Fitting a nanobody to a Methanocella exosome subunit

A surface that mixes greasy side chains, charges and exposed backbone poses a chemical problem: a binder must displace water while compensating the polar groups it buries. Our site is such a patch of helices and loops on an exosome subunit from Methanocella, possibly a single domain of it. All structures and outcomes here are computed predictions, untested by experiment.

Target: MIHYILFRTQSHVTEDVARVRQALANVLPPETPIEEEETKGYFDNPITILRARLEKKAARQYLDLITSKLPGSDLKELIKEVPERVTGDCDFFFKLSKQDAYLGDIRTSYAEDSIAIRARVEAYPAKKELCLKKLGEYFNGR

Starting nanobody: DVQLQASGGGSVQAGGSLRLSCVASQNISELYVVGWYRQVPGSQRERVALIGRGVIDYAGSVEGRFTISRDNAKNSIYLQMNNLKPEDSAVYYCRAGRLGAYWGQGTQVTVSS

A model of the two together, with the target as the first chain:
């Protein structure tokens, strides 16, 4: 059902990278590698981009895990928003709170500064209508 | 599932010290964020101290008086509480966080005038 899941967050110049790394690590399966890349942000201030990736079976297992761990209200709202969160390329996207993740909690977020999650939904052909149907069936059993 | 057992609470006069301990039933690697929270009846649990990999945070009300530490080899977390005040009286809980939270049973700390 899921090809892969991508995770992305960033550490701004005013943030401690170690805290942002901890936040990302807290929402990942154990021993998931985190890739870090330093680059330039607004006004050429250095920023660090933190990324992780889960493939195939691990990605499918993660979706089950995260939906079981999200507070019921967060999950209900996420499911309601599925039509708005699926791209034409069959990416299903949502965000987790960096602050809550840092504390080891899992909460959805609408903030710009968040942990972005993008799941590539398995559909043949890769069209939004099919991905929405698959996700609807997935969440209907939730 | 991680089970956490907190101990070390008790009664002490203001200005005194206590050391809380929390032992995990299984390996809580340094990838877990671990910490101490406290709760006064009728209030929400509040964060007291938190320690991760290379990260330590304290609530402003305890900074300089409390010290959190961990011993990964013993699967243990400690909170050294010095210069205790009546306002520190609460049930103290240890917590380990990663993809959600595991909580210990509380241990009562009572600080008298």
């Amino acid at each position: 059902m899921i090809h892969y899941i991508l995770f992305r967050t960033q550490s701004h110049v005013t943030e401690d990278v170690a805290r942002v790394r901890q936040a990302l690590a807290n929402v990942l399966p154990p021993e998931t590698p985190i890739e870090e890349e330093e680059t330039k942000g607004y006004f050429d201030n250095p920023i660090t981009i933190l990324r992780a990736r889960l493939e195939k079976k691990a990605a499918r297992q993660y979706l089950d895990l995260i939906t079981s761990k999200l507070p019921g209200s967060d999950l209900k709202e996420l499911i309601k928003e599925v039509p708005e969160r699926v791209t034409g390329d069959c990416d299903f996207f949502f965000k987790l709170s960096k602050q809550d993740a840092y504390l080891g909690d899992i909460r959805t977020s609408y903030a710009e500064d968040s942990i972005a999650i993008r799941a590539r939904v398995e559909a043949y052909p890769a069209k939004k209508e099919l991905c929405l149907k698959k996700l609807g069936e997935y969440f209907n059993g939730r | 599932d991680v089970q956490l057992q907190a101990s070390g609470g008790g009664s002490v006069q203001a200005g005194g010290s206590l050391r809380l301990s929390c032992v995990a039933s299984q390996n809580i690697s340094e990838l877990y964020v671990v910490g101490w929270y406290r709760q006064v009846p009728g209030s929400q649990r509040e964060r007291v101290a938190l320690i991760g990999r290379g990260v330590i945070d304290y609530a402003g009300s305890v900074e300089g008086r409390f010290t959190i530490s961990r011993d990964n080899a013993k699967n243990s977390i400690y909170l050294q509480m010095n210069n205790l005040k009546p306002e520190d009286s609460a049930v103290y809980y240890c917590r380990a966080g990663r993809l959600g939270a595991y909580w210990g049973q509380g241990t009562q700390v009572t600080v008298s005038s």

Numbering is sequential along each chain. Every mutation is in the binder, and each candidate is compared with the template, the best design so far.

Problem: Is the binder improved by L to S at position 50, in CDR2?

Solution: It appears so, greatly, and this becomes the template. L50 packs against target Y102 and L103, whereas serine makes no lasting contact. Binder V33 gains target G104, and binder R53 shifts from target Q22 to A25. These changes do not clearly explain the gain.

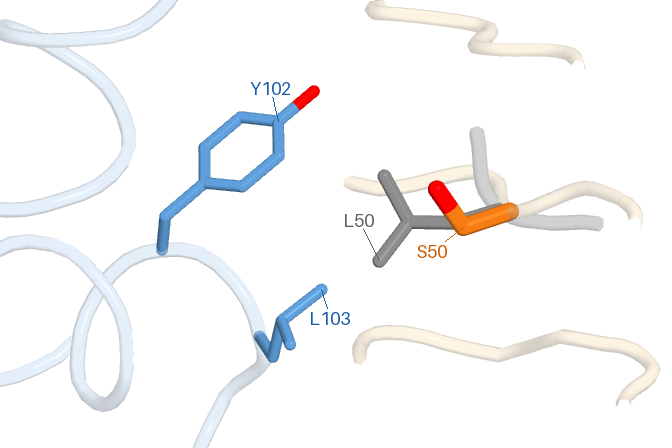
L to S at position 50 near target Y102 and L103, with the old side chain gray, the new one orange and target residues blue. The close-ups each come from a single predicted structure, whose polar contacts are dashed; a bond that most other predictions lack is treated as absent in the text.

Problem: Up, down or flat: how does A to K at position 101, in CDR3, affect predicted binding?

Solution: Sharply down. Alanine only grazes target D105. Lysine might seem a natural partner for that acid, but no reliable binding arrangement emerges, leaving the cause unclear.

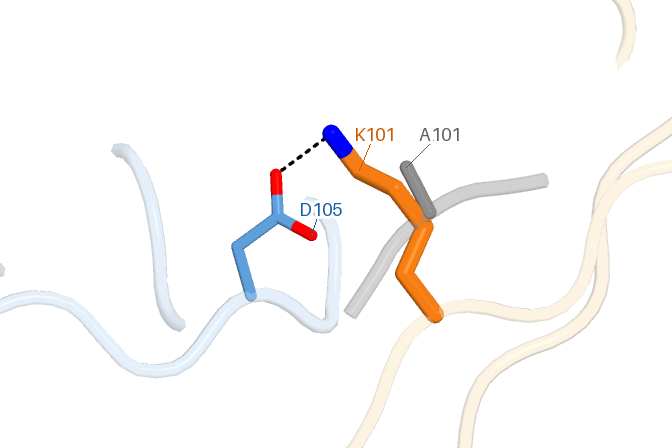
A to K at position 101, near target D105.

Problem: What happens with D to E at position 57, in CDR2, plus G to A at position 97, in CDR3?

Solution: Binding probably stays level, and neither mutation is kept. Glutamate preserves aspartate's salt bridge to target R19 and hydrogen bond to Y102, adding packing on that ring. A97 rests against target G104, which glycine only brushes, while binder R98 loses a backbone hydrogen bond there.

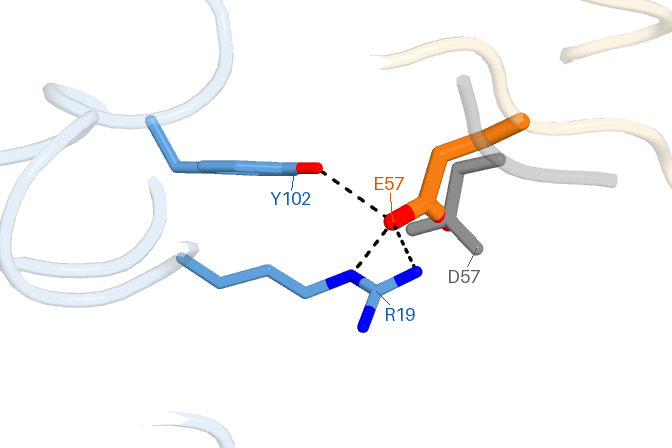
D to E at position 57, with target R19 and Y102.

Problem: Does the candidate with D to L at position 57 bind less well than the template?

Solution: Yes, it is predicted to bind far less well, with no dependable placement on the target. Leucine can form neither the salt bridge to target R19 nor the hydrogen bond to Y102, suggesting that the carboxylate matters.

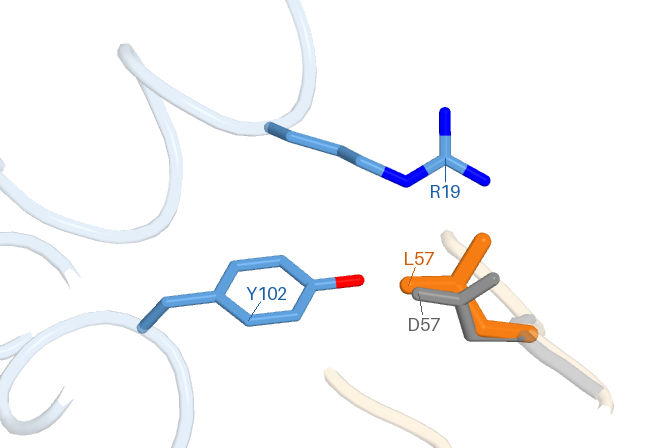
D to L at position 57, laid onto the template's pose beside target R19 and Y102.

Problem: Does L to Y at position 31, in CDR1, with G to A at position 97, weaken or strengthen binding?

Solution: The pair strengthens predicted binding, and both enter the template. Tyrosine retains leucine's packing on target P30 and adds a hydrogen bond to E31, while A97 again meets G104. The new bond plausibly helps, but neither mutation is tested alone.

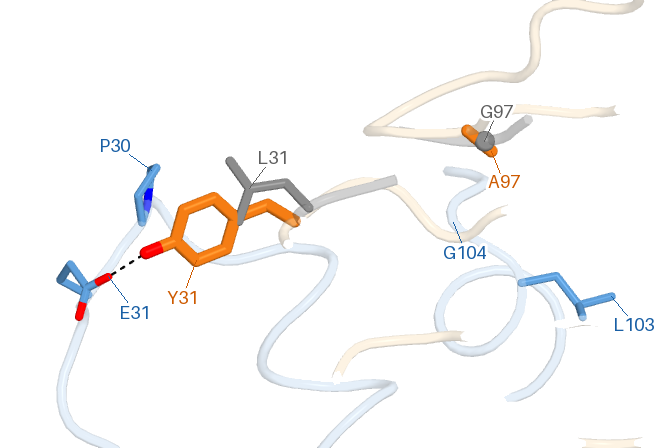
L to Y at position 31 and G to A at position 97, with target P30, E31, L103 and G104.

Problem: Is S to Y at position 50 predicted to strengthen or weaken binding?

Solution: To strengthen it, so Y50 joins the template. Where serine has no steady partner, tyrosine packs against target Y102 and L103 and hydrogen-bonds to the Y102 backbone. The original leucine packs there too, so ring shape or the hydroxyl may make the difference.

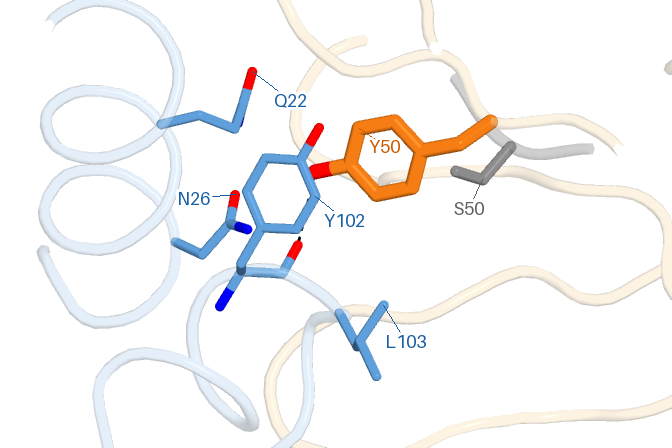
S to Y at position 50, with target Q22, N26, Y102 and L103.

Problem: Is the binder improved by R to D at position 98, in CDR3?

Solution: It appears not; predicted binding worsens. Arginine hydrogen-bonds to the backbone of target N26 and L28, while aspartate only skims N26 and G104. A short acid probably lacks the reach and the donor groups that backbone carbonyls need.

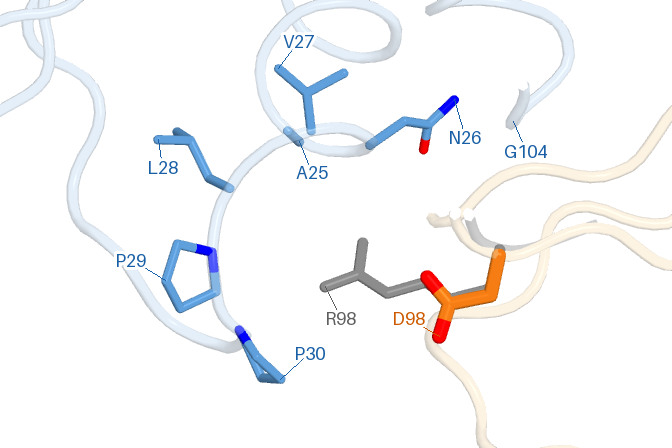
R to D at position 98, with target N26, L28 and G104.

Problem: Up, down or flat: how does Y to K at position 50 affect predicted binding?

Solution: Far down. Lysine still lies against target Y102 and L103 but loses the backbone hydrogen bond. Since serine also lacks that bond, a further cost may be placing a charge against nonpolar side chains.

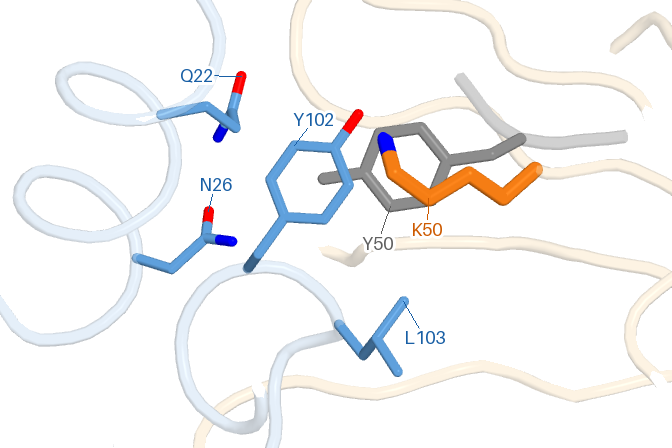
Y to K at position 50, with target Y102 and L103.

Problem: What happens with L to D at position 99, in CDR3?

Solution: Binding probably deteriorates severely. Leucine nestles against target L65, K69 and I106. Aspartate keeps the latter two and the backbone hydrogen bond to G104, but loses L65 and forms no salt bridge with K69. Stripping water from a charge in this greasy spot is likely costly.

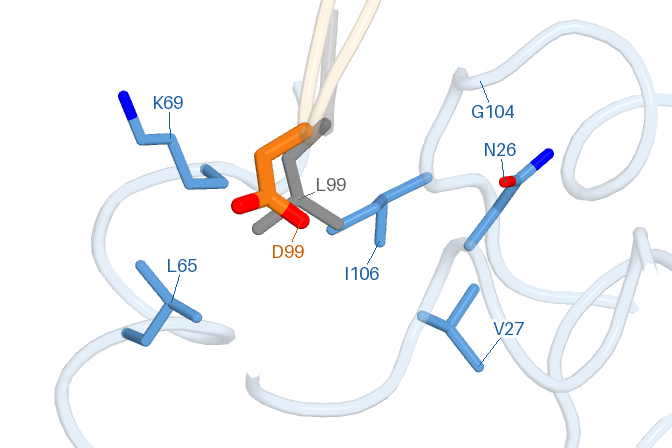
L to D at position 99, with target L65, K69, G104 and I106.

Problem: Does the candidate with R to E at position 98 and G to S at position 100, both in CDR3, bind less well than the template?

Solution: Yes, far less well in the prediction. E98 loses arginine's bonds to target N26 and L28. S100 trades glycine's backbone hydrogen bond to target G104 for a hydrogen bond to K69. Either mutation could contribute.

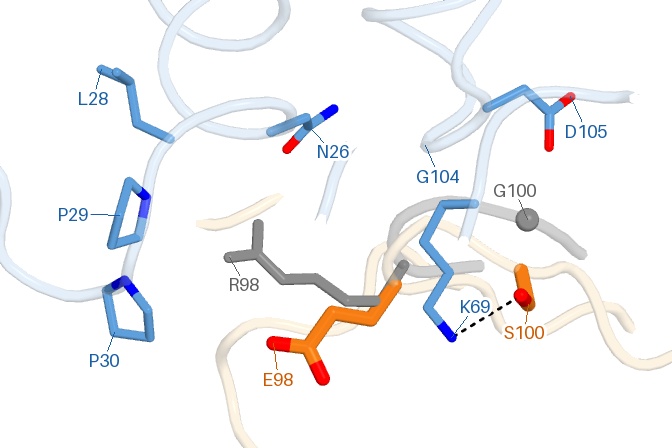
R to E at position 98 and G to S at position 100, with target N26, L28, K69 and G104.

Problem: Does R to G at position 98 weaken or strengthen binding?

Solution: It greatly weakens predicted binding. Glycine holds no lasting contact, and binder Y31 lets go of target E31. No acid is introduced here, so losing arginine's backbone bonds looks like the shared problem at this position, perhaps compounded by a floppier loop.

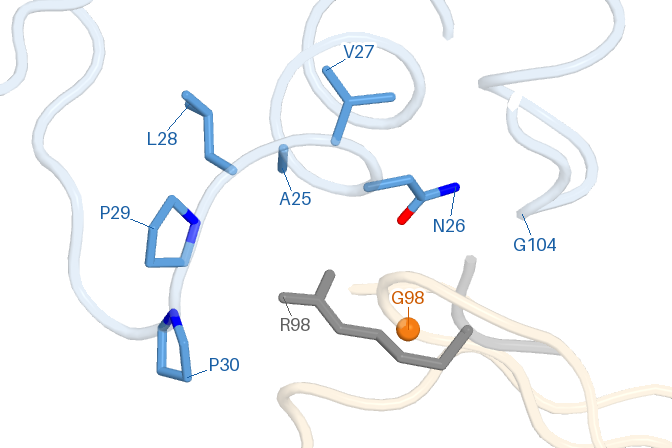
R to G at position 98, with target N26, L28 and P30.

Problem: Is L to W at position 99 predicted to strengthen or weaken binding?

Solution: Neither; it stays about the same, and the template keeps leucine. Tryptophan preserves leucine's contacts and also reaches target V27 and Y62. There seems to be room for a large ring, but no reward.

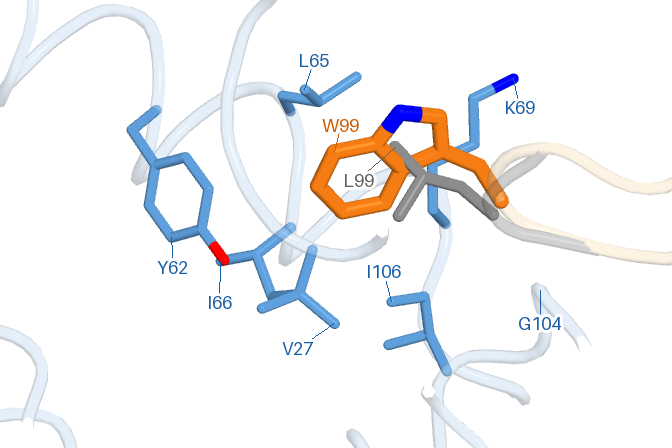
L to W at position 99, with target V27, Y62, L65, K69 and I106.

Problem: Is the binder improved by V to T at position 33, in CDR1, with G to P at position 100?

Solution: It appears not; predicted binding worsens greatly. Valine packs on target L103, which the more polar threonine hardly reaches. Proline touches target K69 but loses the bond to G104, plausibly because it has no backbone NH. The two effects cannot be separated.

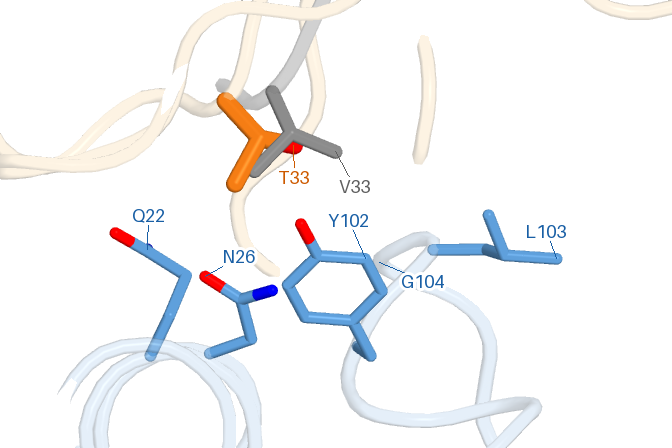
V to T at position 33, with target Q22, N26, L103 and G104.

Problem: Up, down or flat: how does L to I at position 99 affect predicted binding?

Solution: Down. Isoleucine keeps leucine's contacts and adds target V27, while binder R98 loses its bond to target N26. Branching close to the backbone may distort the loop, though the contacts do not settle this.

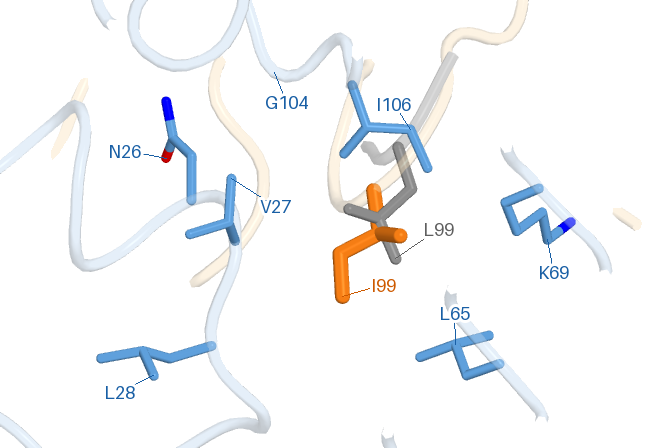
L to I at position 99, with target V27, L65, K69 and I106.

Problem: What happens with Y to F at position 50 plus A to V at position 97?

Solution: Binding probably deteriorates severely, and no trustworthy complex emerges. Phenylalanine lacks the hydroxyl available to bond with the target Y102 backbone, and valine may crowd target G104. Neither can be singled out.

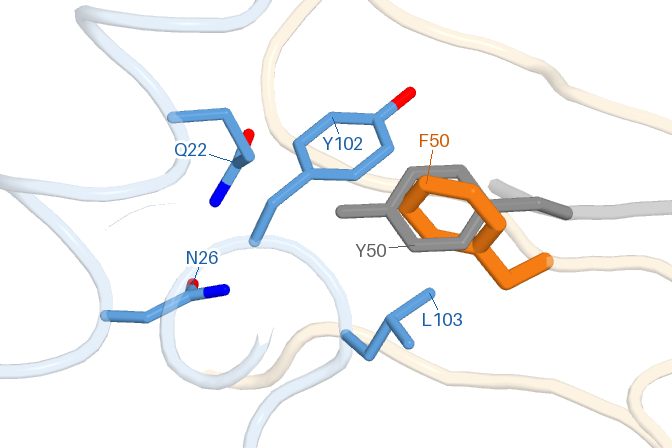
Y to F at position 50, with target Y102 and L103.

Problem: Does the candidate with L to F at position 99 bind less well than the template?

Solution: No, about as well in the prediction, and leucine stays. Phenylalanine keeps leucine's contacts and adds target V27. Binder R98 loses its bond to target N26 here too, so that loss alone cannot explain the isoleucine result.

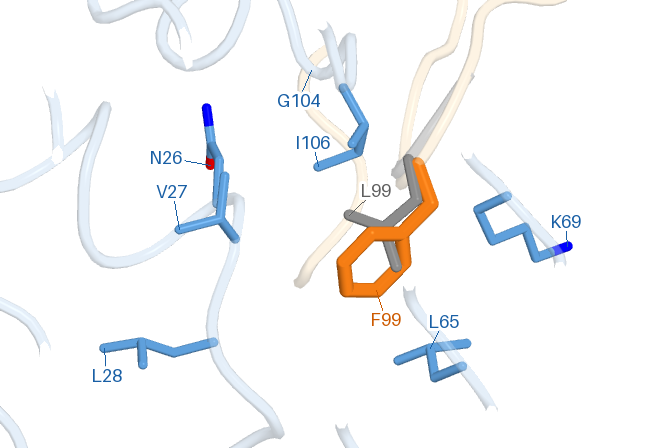
L to F at position 99, with target V27, L65, K69 and I106.

The best design overall carries L to Y at positions 31 and 50 and G to A at position 97. It is predicted to bind far better than the start, with a confidently modelled interface.

Final nanobody: DVQLQASGGGSVQAGGSLRLSCVASQNISEYYVVGWYRQVPGSQRERVAYIGRGVIDYAGSVEGRFTISRDNAKNSIYLQMNNLKPEDSAVYYCRAARLGAYWGQGTQVTVSS

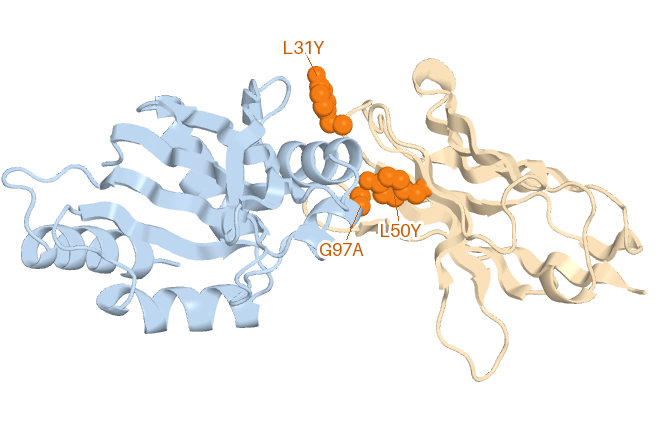
The final complex, with the target pale blue, the binder pale orange and side chains differing from the start as orange spheres.

For this target, the predictions favor an acid at binder position 57 facing target R19 and Y102, and arginine at 98 reaching the backbone of target N26 and L28. Position 99 suits leucine or an aromatic ring against target L65, K69 and I106. Position 50 does best with tyrosine, which combines packing on target Y102 and L103 with a backbone hydrogen bond.

Binder Y31 beside target P30 and E31 and binder A97 against target G104 are favored as a pair. Binder V33 and G100 seem worth keeping, though neither is changed alone. Binder R95, never varied, anchors to target L103 and D105.

The predictions argue against lysine at binder position 50 or 101, leucine at 57, aspartate or glycine at 98, and aspartate or isoleucine at 99. They favor matching each side chain to its local chemistry over simply adding contacts.